# Side-chain swaps in a minibinder against a pyridoxamine 5'-phosphate oxidase domain protein

Target sequence: MSSRSPAPPPGIASGACAIKLSDSARALLARPLYAVLATTDGDGAPATSVVWYGLDGDDIVVSSQEGRLKVRNAQRRPAVSLCVYDPEDPQRYVEVRGTALVSEDEGRALAVRLAERYAGPGAGEDFLKQPPEDIRVVLRITPERVTGNAR

Starting binder sequence: MDPPPDEDDPDVRSVVEEVLRRARGYSDDERFRLVLELMKEGGIADSEYFDIVFFAARHQLRARLAAE

Co-folded model of the target and the binder:
């Protein structure tokens, strides 16, 4: 079994340090909010999309699918930003800047977890039924900088 | 999570109404497949917001049919 196939993506800052999320940032990010994910498009311009996310330790995990723009962008340029705000108090927000690693969502486990978190019991079954040729992926964001007034 | 984030979303509304028109009496699995089919026909299947539309439509269908 080769574990050497992927080279580190170009453009990852080798000196950037992963950070822990503060209690304040974690309290907001632990909620099933809609987040805006920013990636860099092929011409260098920003591209944003609304995503579901979860926490895995201090990492932020986003469910998506091969071929979507956010995935292609993150594979090419892994520096990303994710922003959430409190819909009951929209001045309260967190932006997480970090590095995304794209990997296959084995067994669609993240898709199921997030579907149930955001859309309720049974929603994960719909992901398991989706065609096998639709390859689900995880974008795992390691936080490197957190901004916003809920940081 | 509460109800879908955009009950007025025209993509969600179009899918829900068409499924109810064509497949009210179908199984949930059959309606699932029709939702996917309609989203593909509408050009949504590869879009950035596919997950949100898909689950909003599925949620609304289940809620509408449970109220019957």
């Amino acid at each position: 079994m080769s574990s050497r196939s992927p080279a580190p993506p170009p453009g990852i800052a080798s000196g950037a340090c992963a950070i822990k999320l503060s209690d304040s940032a974690r309290a907001l990010l632990a909620r099933p909010l809609y987040a805006v994910l920013a990636t860099t498009d092929g011409d260098g311009a920003p591209a944003t999309s609304v995503v579901w996310y979860g926490l895995d330790g201090d990492d932020i995990v986003v469910s998506s699918q091969e071929g979507r723009l956010k995935v292609r962008n993150a594979q090419r340029r892994p520096a990303v930003s994710l922003c959430v705000y409190d819909p009951e108090d929209p001045q309260r927000y967190v932006e997480v800047r970090g590095t995304a690693l794209v990997s296959e969502d084995e067994g669609r486990a993240l898709a199921v977890r997030l579907a149930e978190r955001y859309a309720g019991p049974g929603a994960g079954e719909d992901f398991l039924k989706q065609p096998p040729e639709d390859i689900r992926v995880v974008l795992r964001i390691t936080p490197e900088r957190v901004t916003g007034n809920a940081r | 999570m509460d109800p879908p984030p955009d009950e007025d979303d025209p993509d969600v509304r179009s899918v829900v109404e068409e499924v109810l028109r064509r497949a009210r009496g179908y199984s949930d699995d059959e309606r699932f497949r029709l939702v996917l089919e309609l989203m593909k026909e509408g050009g949504i299947a590869d879009s950035e917001y596919f997950d949100i539309v898909f689950f909003a439509a599925r949620h609304q269908l289940r809620a509408r049919l449970a109220a019957e």

The target was a pyridoxamine 5'-phosphate oxidase N-terminal domain-containing protein from Actinomycetes, and the binder was a 68-residue minibinder. All structures and binding effects described here were computed, and none was measured.

The site on the target combined a nonpolar patch around V50 and W52, a basic region with R68, K70 and R136, and a helix bearing D126, F127 and K129. The starting binder met it mainly through helix 3, where I52 and F55 lay on the nonpolar patch, D51 paired with target R68 and R136, and R58 and R62 paired with target D126. Binder helix 2 added D29 and F32, while E48 reached from a loop to target L69 and K70.

Each variant was built on, and compared with, the best design up to that point, called the baseline.

## Helix 3 and the binder's loops

The first variant, I to F at position 52, scored level with the baseline. The isoleucine had rested on target V50, whereas the phenylalanine lay against target Y34. The ring apparently traded one nonpolar contact for another, and the swap was not kept.

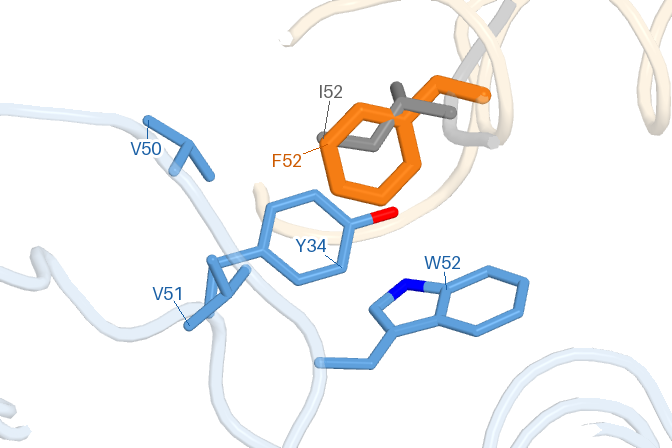
I to F at position 52, with the old side chain in gray, the new one in orange, and target Y34, V50, V51 and W52 in blue. Only one of the repeated predictions is pictured each time, with dashes for its possible hydrogen bonds; the text follows the consensus of the predictions, so the two can differ.

F to L at position 55 was predicted to be tolerated, with no gain. In the middle of the helix 3 face, the phenylalanine had touched target W52, A115, A123, D126 and F127. The leucine variant could not be placed reliably, so its contacts offered no explanation. The baseline stood.

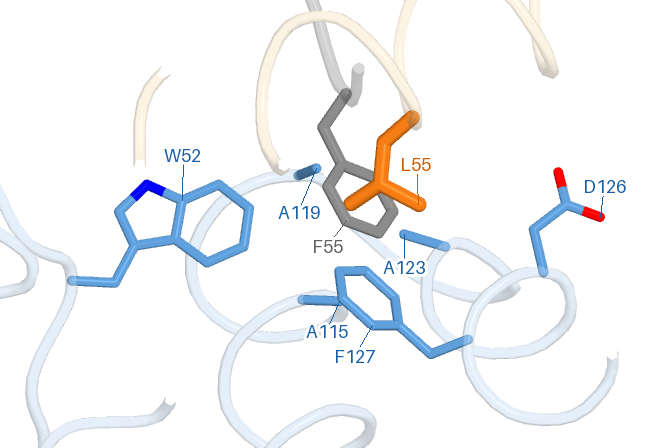
F to L at position 55, among target W52, A115, A119, A123, D126 and F127.

Swapping F to Y at position 50 made little difference to the ranking. Both rings lay against target R68, and the tyrosine added a hydrogen bond to target Q130. Such a bond must compete with water, which may be why it brought no advantage. F50 stayed.

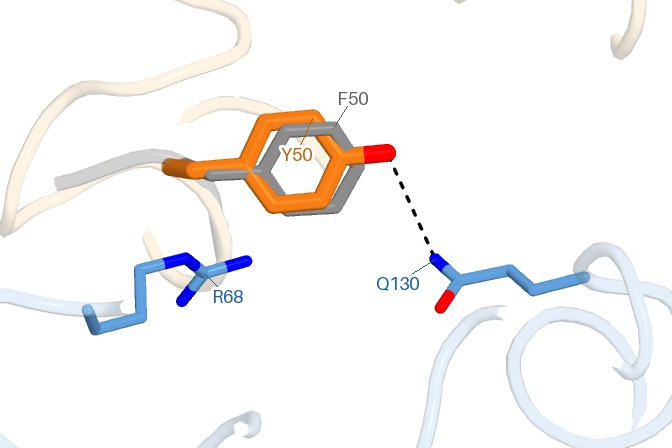
F to Y at position 50, beside target R68 and Q130.

A variant combining F to K at position 54 with R to D at position 62 scored below the baseline and was dropped. Both original residues had engaged target D126, F54 by packing and R62 through a salt bridge. No dependable arrangement emerged for the variant. Losing the ring or bringing an acid near D126 could each have hurt.

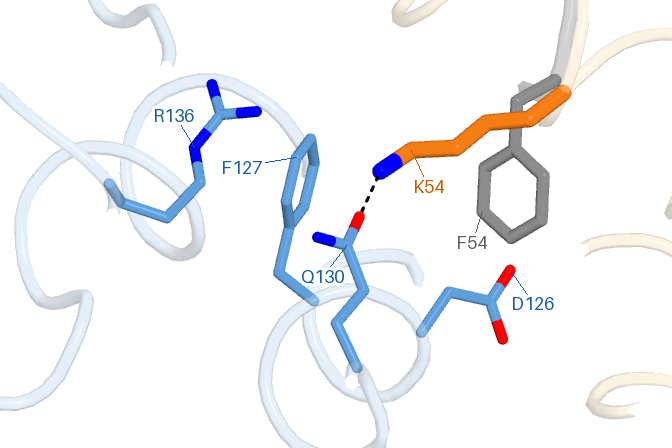
F to K at position 54, with target D126, F127, Q130 and R136.

M to I at position 1, together with S to Y at position 47, was predicted to be damaging. Both positions lay in binder loops: M1 had no consistent partner, and S47 only grazed target R68. These sparse contacts did not explain the loss, and the variant's placement was uncertain. Neither swap was retained.

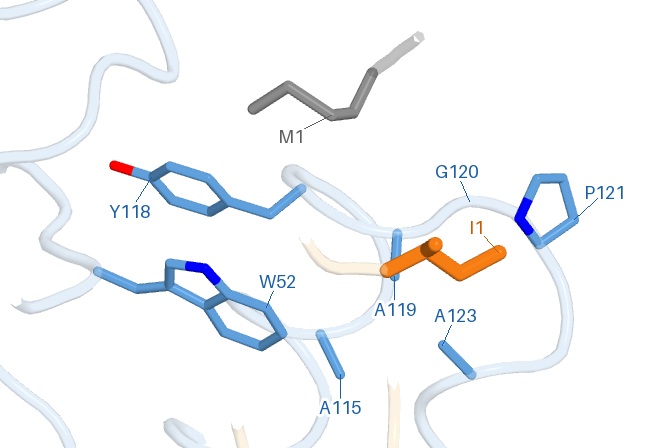
M to I at position 1, overlaid on the baseline's pose, near target W52, Y118, A119 and P121.

With A to G at position 45, the design scored about the same as the baseline. The loop alanine had brushed target R68, and the glycine made no lasting contact. The methyl group seemed to contribute little, and the baseline was left unchanged.

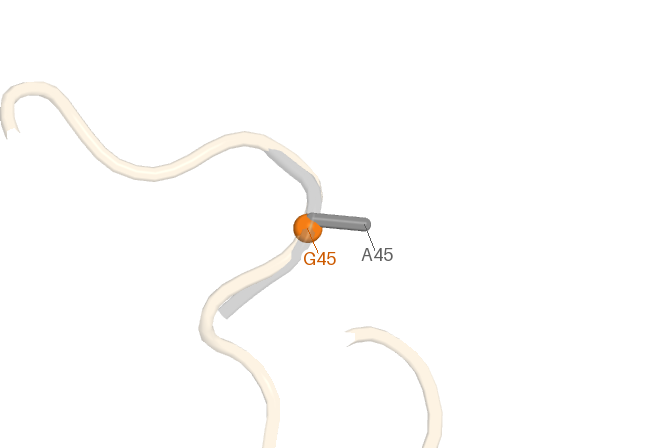
A to G at position 45, with no target residue near enough to be drawn.

## The face toward target D126 and W52

Two swaps together, F to I at position 32 and R to M at position 58, were predicted to be tolerated. On helix 2, F32 had covered target D126, K129 and Q130, while the smaller isoleucine reached only K129. M58 lay against target D126, giving up the arginine's salt bridge but also its proximity to the like-charged target K129.

The binder shifted as well: its F54 gained target Q130, its I52 left target V50, and its D28 no longer sat near the like-charged D126. Gains and losses may have cancelled, and the pair was not adopted.

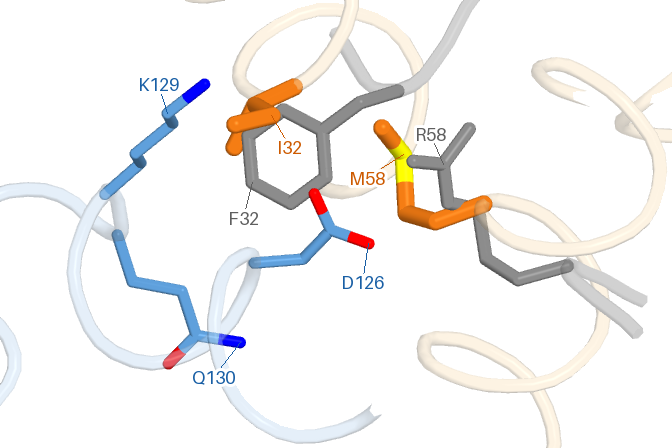
F to I at position 32 and R to M at position 58, with target D126, K129 and Q130.

R to H at position 62 scored on a par with the baseline. The arginine had formed a salt bridge with target D126, which a shorter, mostly neutral histidine would be unlikely to reproduce. This hinted that the bridge was dispensable, although the variant's own contacts were unresolved. R62 remained.

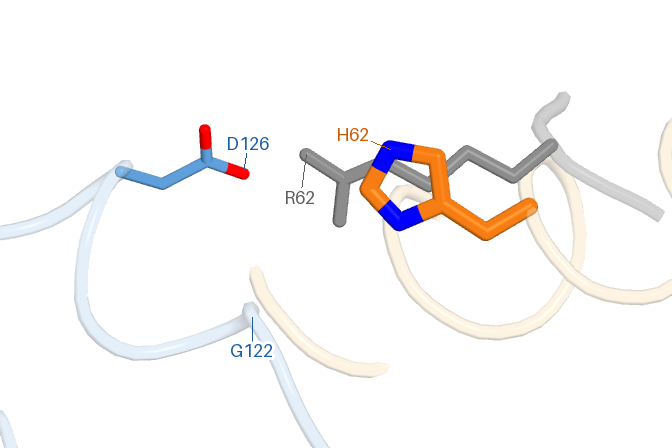
R to H at position 62, near target G122 and D126.

F to A at position 55 scored far above the baseline. Of the ring's partners on the target, W52, A115, A123, D126 and F127, the alanine kept only W52, while the neighboring binder F54 gained contact with target F127.

A plausible reading was that the ring had crowded the interface and a methyl group let helix 3 seat better. Leucine, which had brought no gain, may still have been too bulky. A residue with many neighbors is not necessarily one that fits. This variant became the baseline.

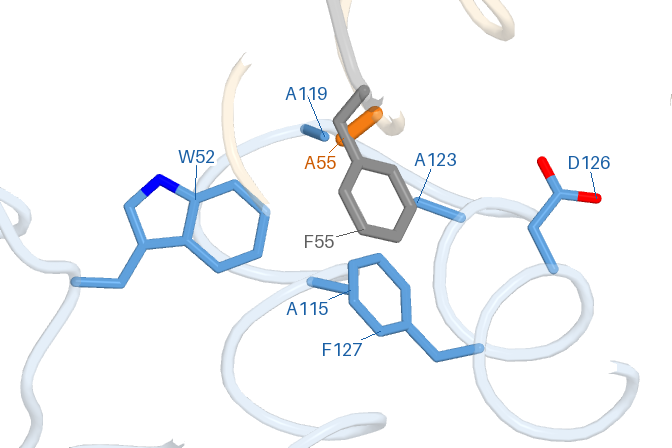
F to A at position 55, among target W52, A115, A119, A123, D126 and F127.

## The charged regions around target R68 and K129

Pairing F to D at position 50 with R to M at position 58 was predicted to be damaging. D50 stayed against target R68 and formed a salt bridge with it, while M58 touched target D126 without the arginine's charge pairing.

Elsewhere, binder D29 lost its bridge to target K129, and binder E48 lost a hydrogen bond to the backbone of target L69. Binder D28 and position 58 were relieved of like-charge neighbors, but binder R62 came close to K129. The new salt bridge apparently could not offset the wider losses, and the variant was set aside.

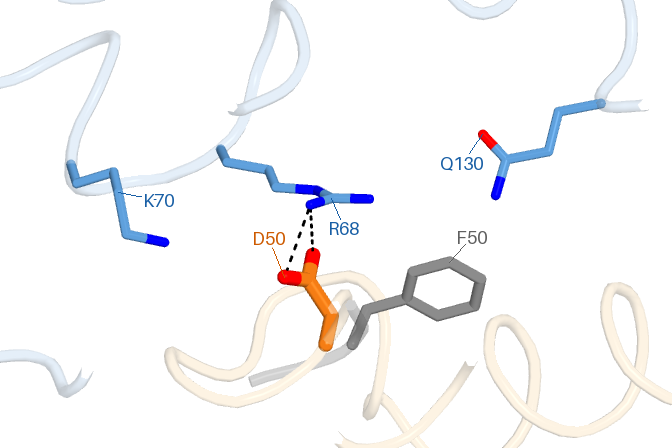
F to D at position 50, with target R68, K70 and Q130.

The variant carrying P to N at position 3 and F to A at position 50 scored far below the baseline. Neither residue at position 3 held a contact with the target, and A50 scarcely reached target R68, where the ring had rested. Lost packing or a more flexible N-terminal loop might have been responsible, but this variant could not separate them. The baseline held.

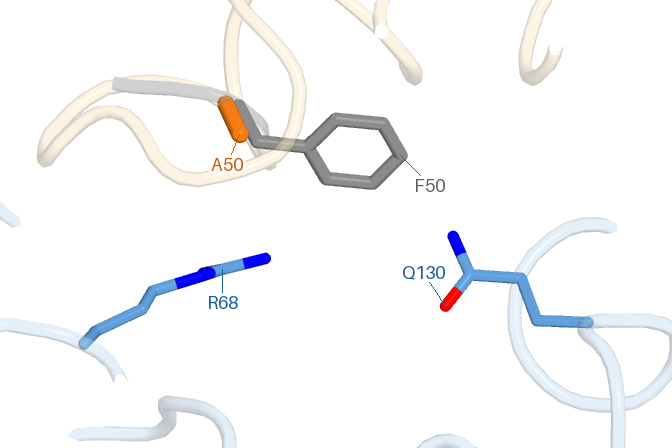
F to A at position 50, beside target R68 and Q130.

E to Q at position 48, with R to D at position 58, was predicted to be severely damaging. E48 had nestled against target S49, L69 and K70, hydrogen bonded to the backbone of the latter two, and formed a salt bridge with K70. R58 had paired with target D126.

The variant had no trustworthy pose. Glutamine lacks the charge that suited K70, and an aspartate at position 58 would be expected to repel D126, so either swap could have contributed. Both were discarded.

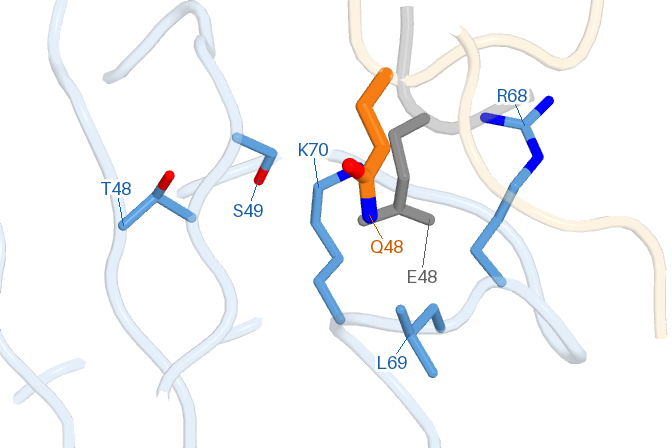
E to Q at position 48, with target S49, R68, L69 and K70.

## The nonpolar patch and its surroundings

Combining I to F at position 52 with R to M at position 58 was predicted to be advantageous. In this baseline the isoleucine touched target V50 and W52, and the phenylalanine extended that contact to target V51. M58 remained against target D126, shedding both the salt bridge and the repulsion from target K129. Binder L36 also gained target P131, and binder D28 was no longer close to D126.

Phenylalanine at position 52 had earlier met target Y34 to no benefit, so A55 may have allowed it a different seat. The gain could be credited only to the pair, and both swaps were carried forward.

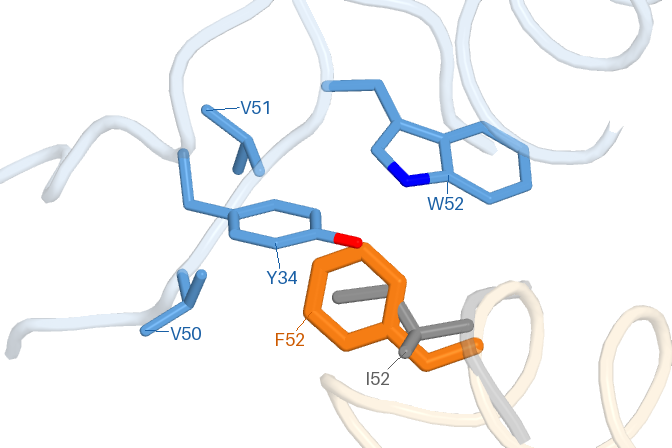
I to F at position 52, with target Y34, V50, V51 and W52.

On its own, F to A at position 50 scored above the baseline and was kept. The ring's packing against target R68 again dwindled to a glancing touch, so the contacts did not explain the improvement. The earlier variant containing this swap had also changed position 3 and had lacked F52 and M58. Either difference could have accounted for the opposite outcomes.

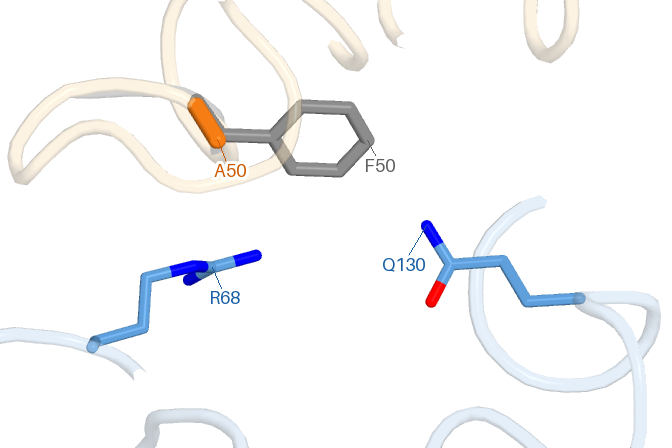
F to A at position 50, shown with target R68 and Q130.

P to A at position 5 was predicted to be neutral. Although the proline had touched target Y34 in the starting design, it had no stable partner in this baseline, and neither did the alanine. This loop position appeared to matter little, and P5 stayed.

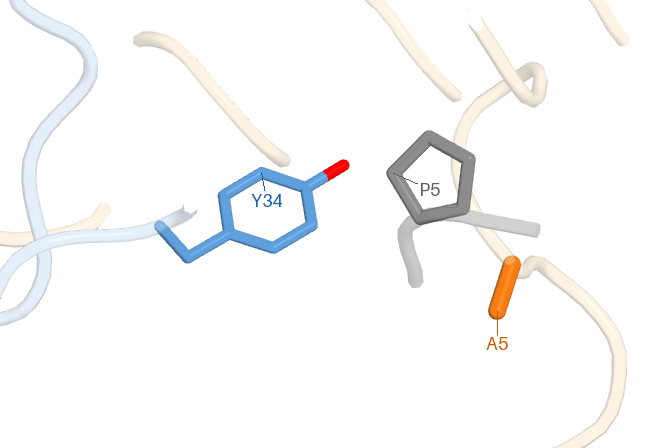
P to A at position 5, with target Y34.

After a swap of F to Q at position 52, the design scored far below the baseline. The ring had spanned target V50, V51 and W52, whereas the glutamine variant could not be positioned with confidence. A polar amide was probably a poor replacement on this nonpolar surface. F52 was retained.

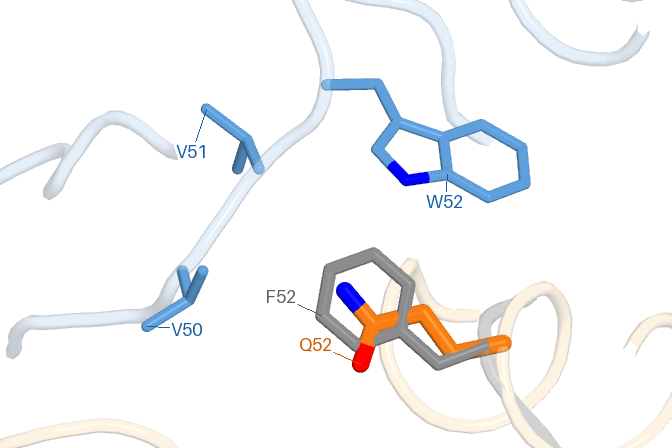
F to Q at position 52, overlaid on the baseline's pose, with target V50, V51 and W52.

S to W at position 47, combined with F to I at position 52, was predicted to be strongly damaging. The tryptophan, like the serine, only skimmed target R68, while the isoleucine kept target W52 but lost target V50 and V51. Reduced coverage of the patch was a likely cause, though bulk at position 47 could also have cost something, as the variant with tyrosine there had scored lower too. Neither swap was kept.

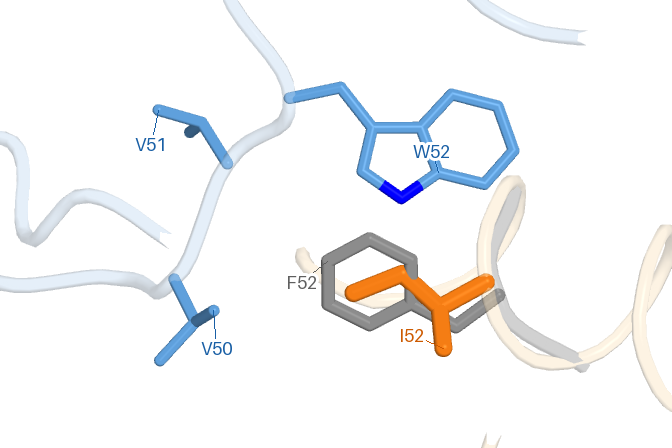
F to I at position 52, with target V50, V51 and W52.

## The interface as a whole

The best design overall scored far above the start. It carried F to A at position 50, I to F at position 52, F to A at position 55 and R to M at position 58.

Final binder sequence: MDPPPDEDDPDVRSVVEEVLRRARGYSDDERFRLVLELMKEGGIADSEYADFVFAAAMHQLRARLAAE

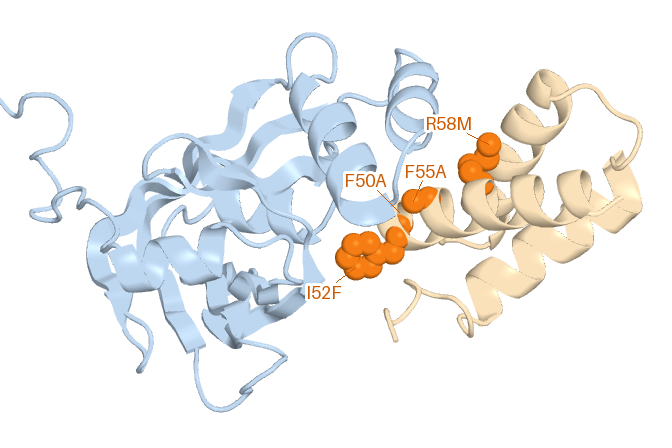
The final complex, with the target in pale blue, the binder in pale orange and the side chains that differ from the start as orange spheres.

The predictions favored careful placement of bulk along binder helix 3: an aromatic ring at position 52 across target V50, V51 and W52, and a small side chain at position 55. Alanine was preferred at position 50 once F52 and M58 were present. Methionine suited position 58 beside target D126, although its contribution was never isolated. Binder F32, L36 and F54 completed the packing along the target stretch from D126 to P131.

The favored design also kept acids facing the target's basic groups, with binder E48 at K70, D51 at R68 and R136, and D29 at K129. Support for these came mainly from the modelled contacts, since none was swapped alone. Binder R62 paired with target D126 but appeared replaceable.

The predictions argued against a polar residue such as glutamine at position 52 and a large one at position 55. Less certainly, because the swaps came in pairs, they disfavored neutralizing E48, placing aspartate at positions 50, 58 or 62, putting lysine at position 54, and adding a large aromatic at position 47.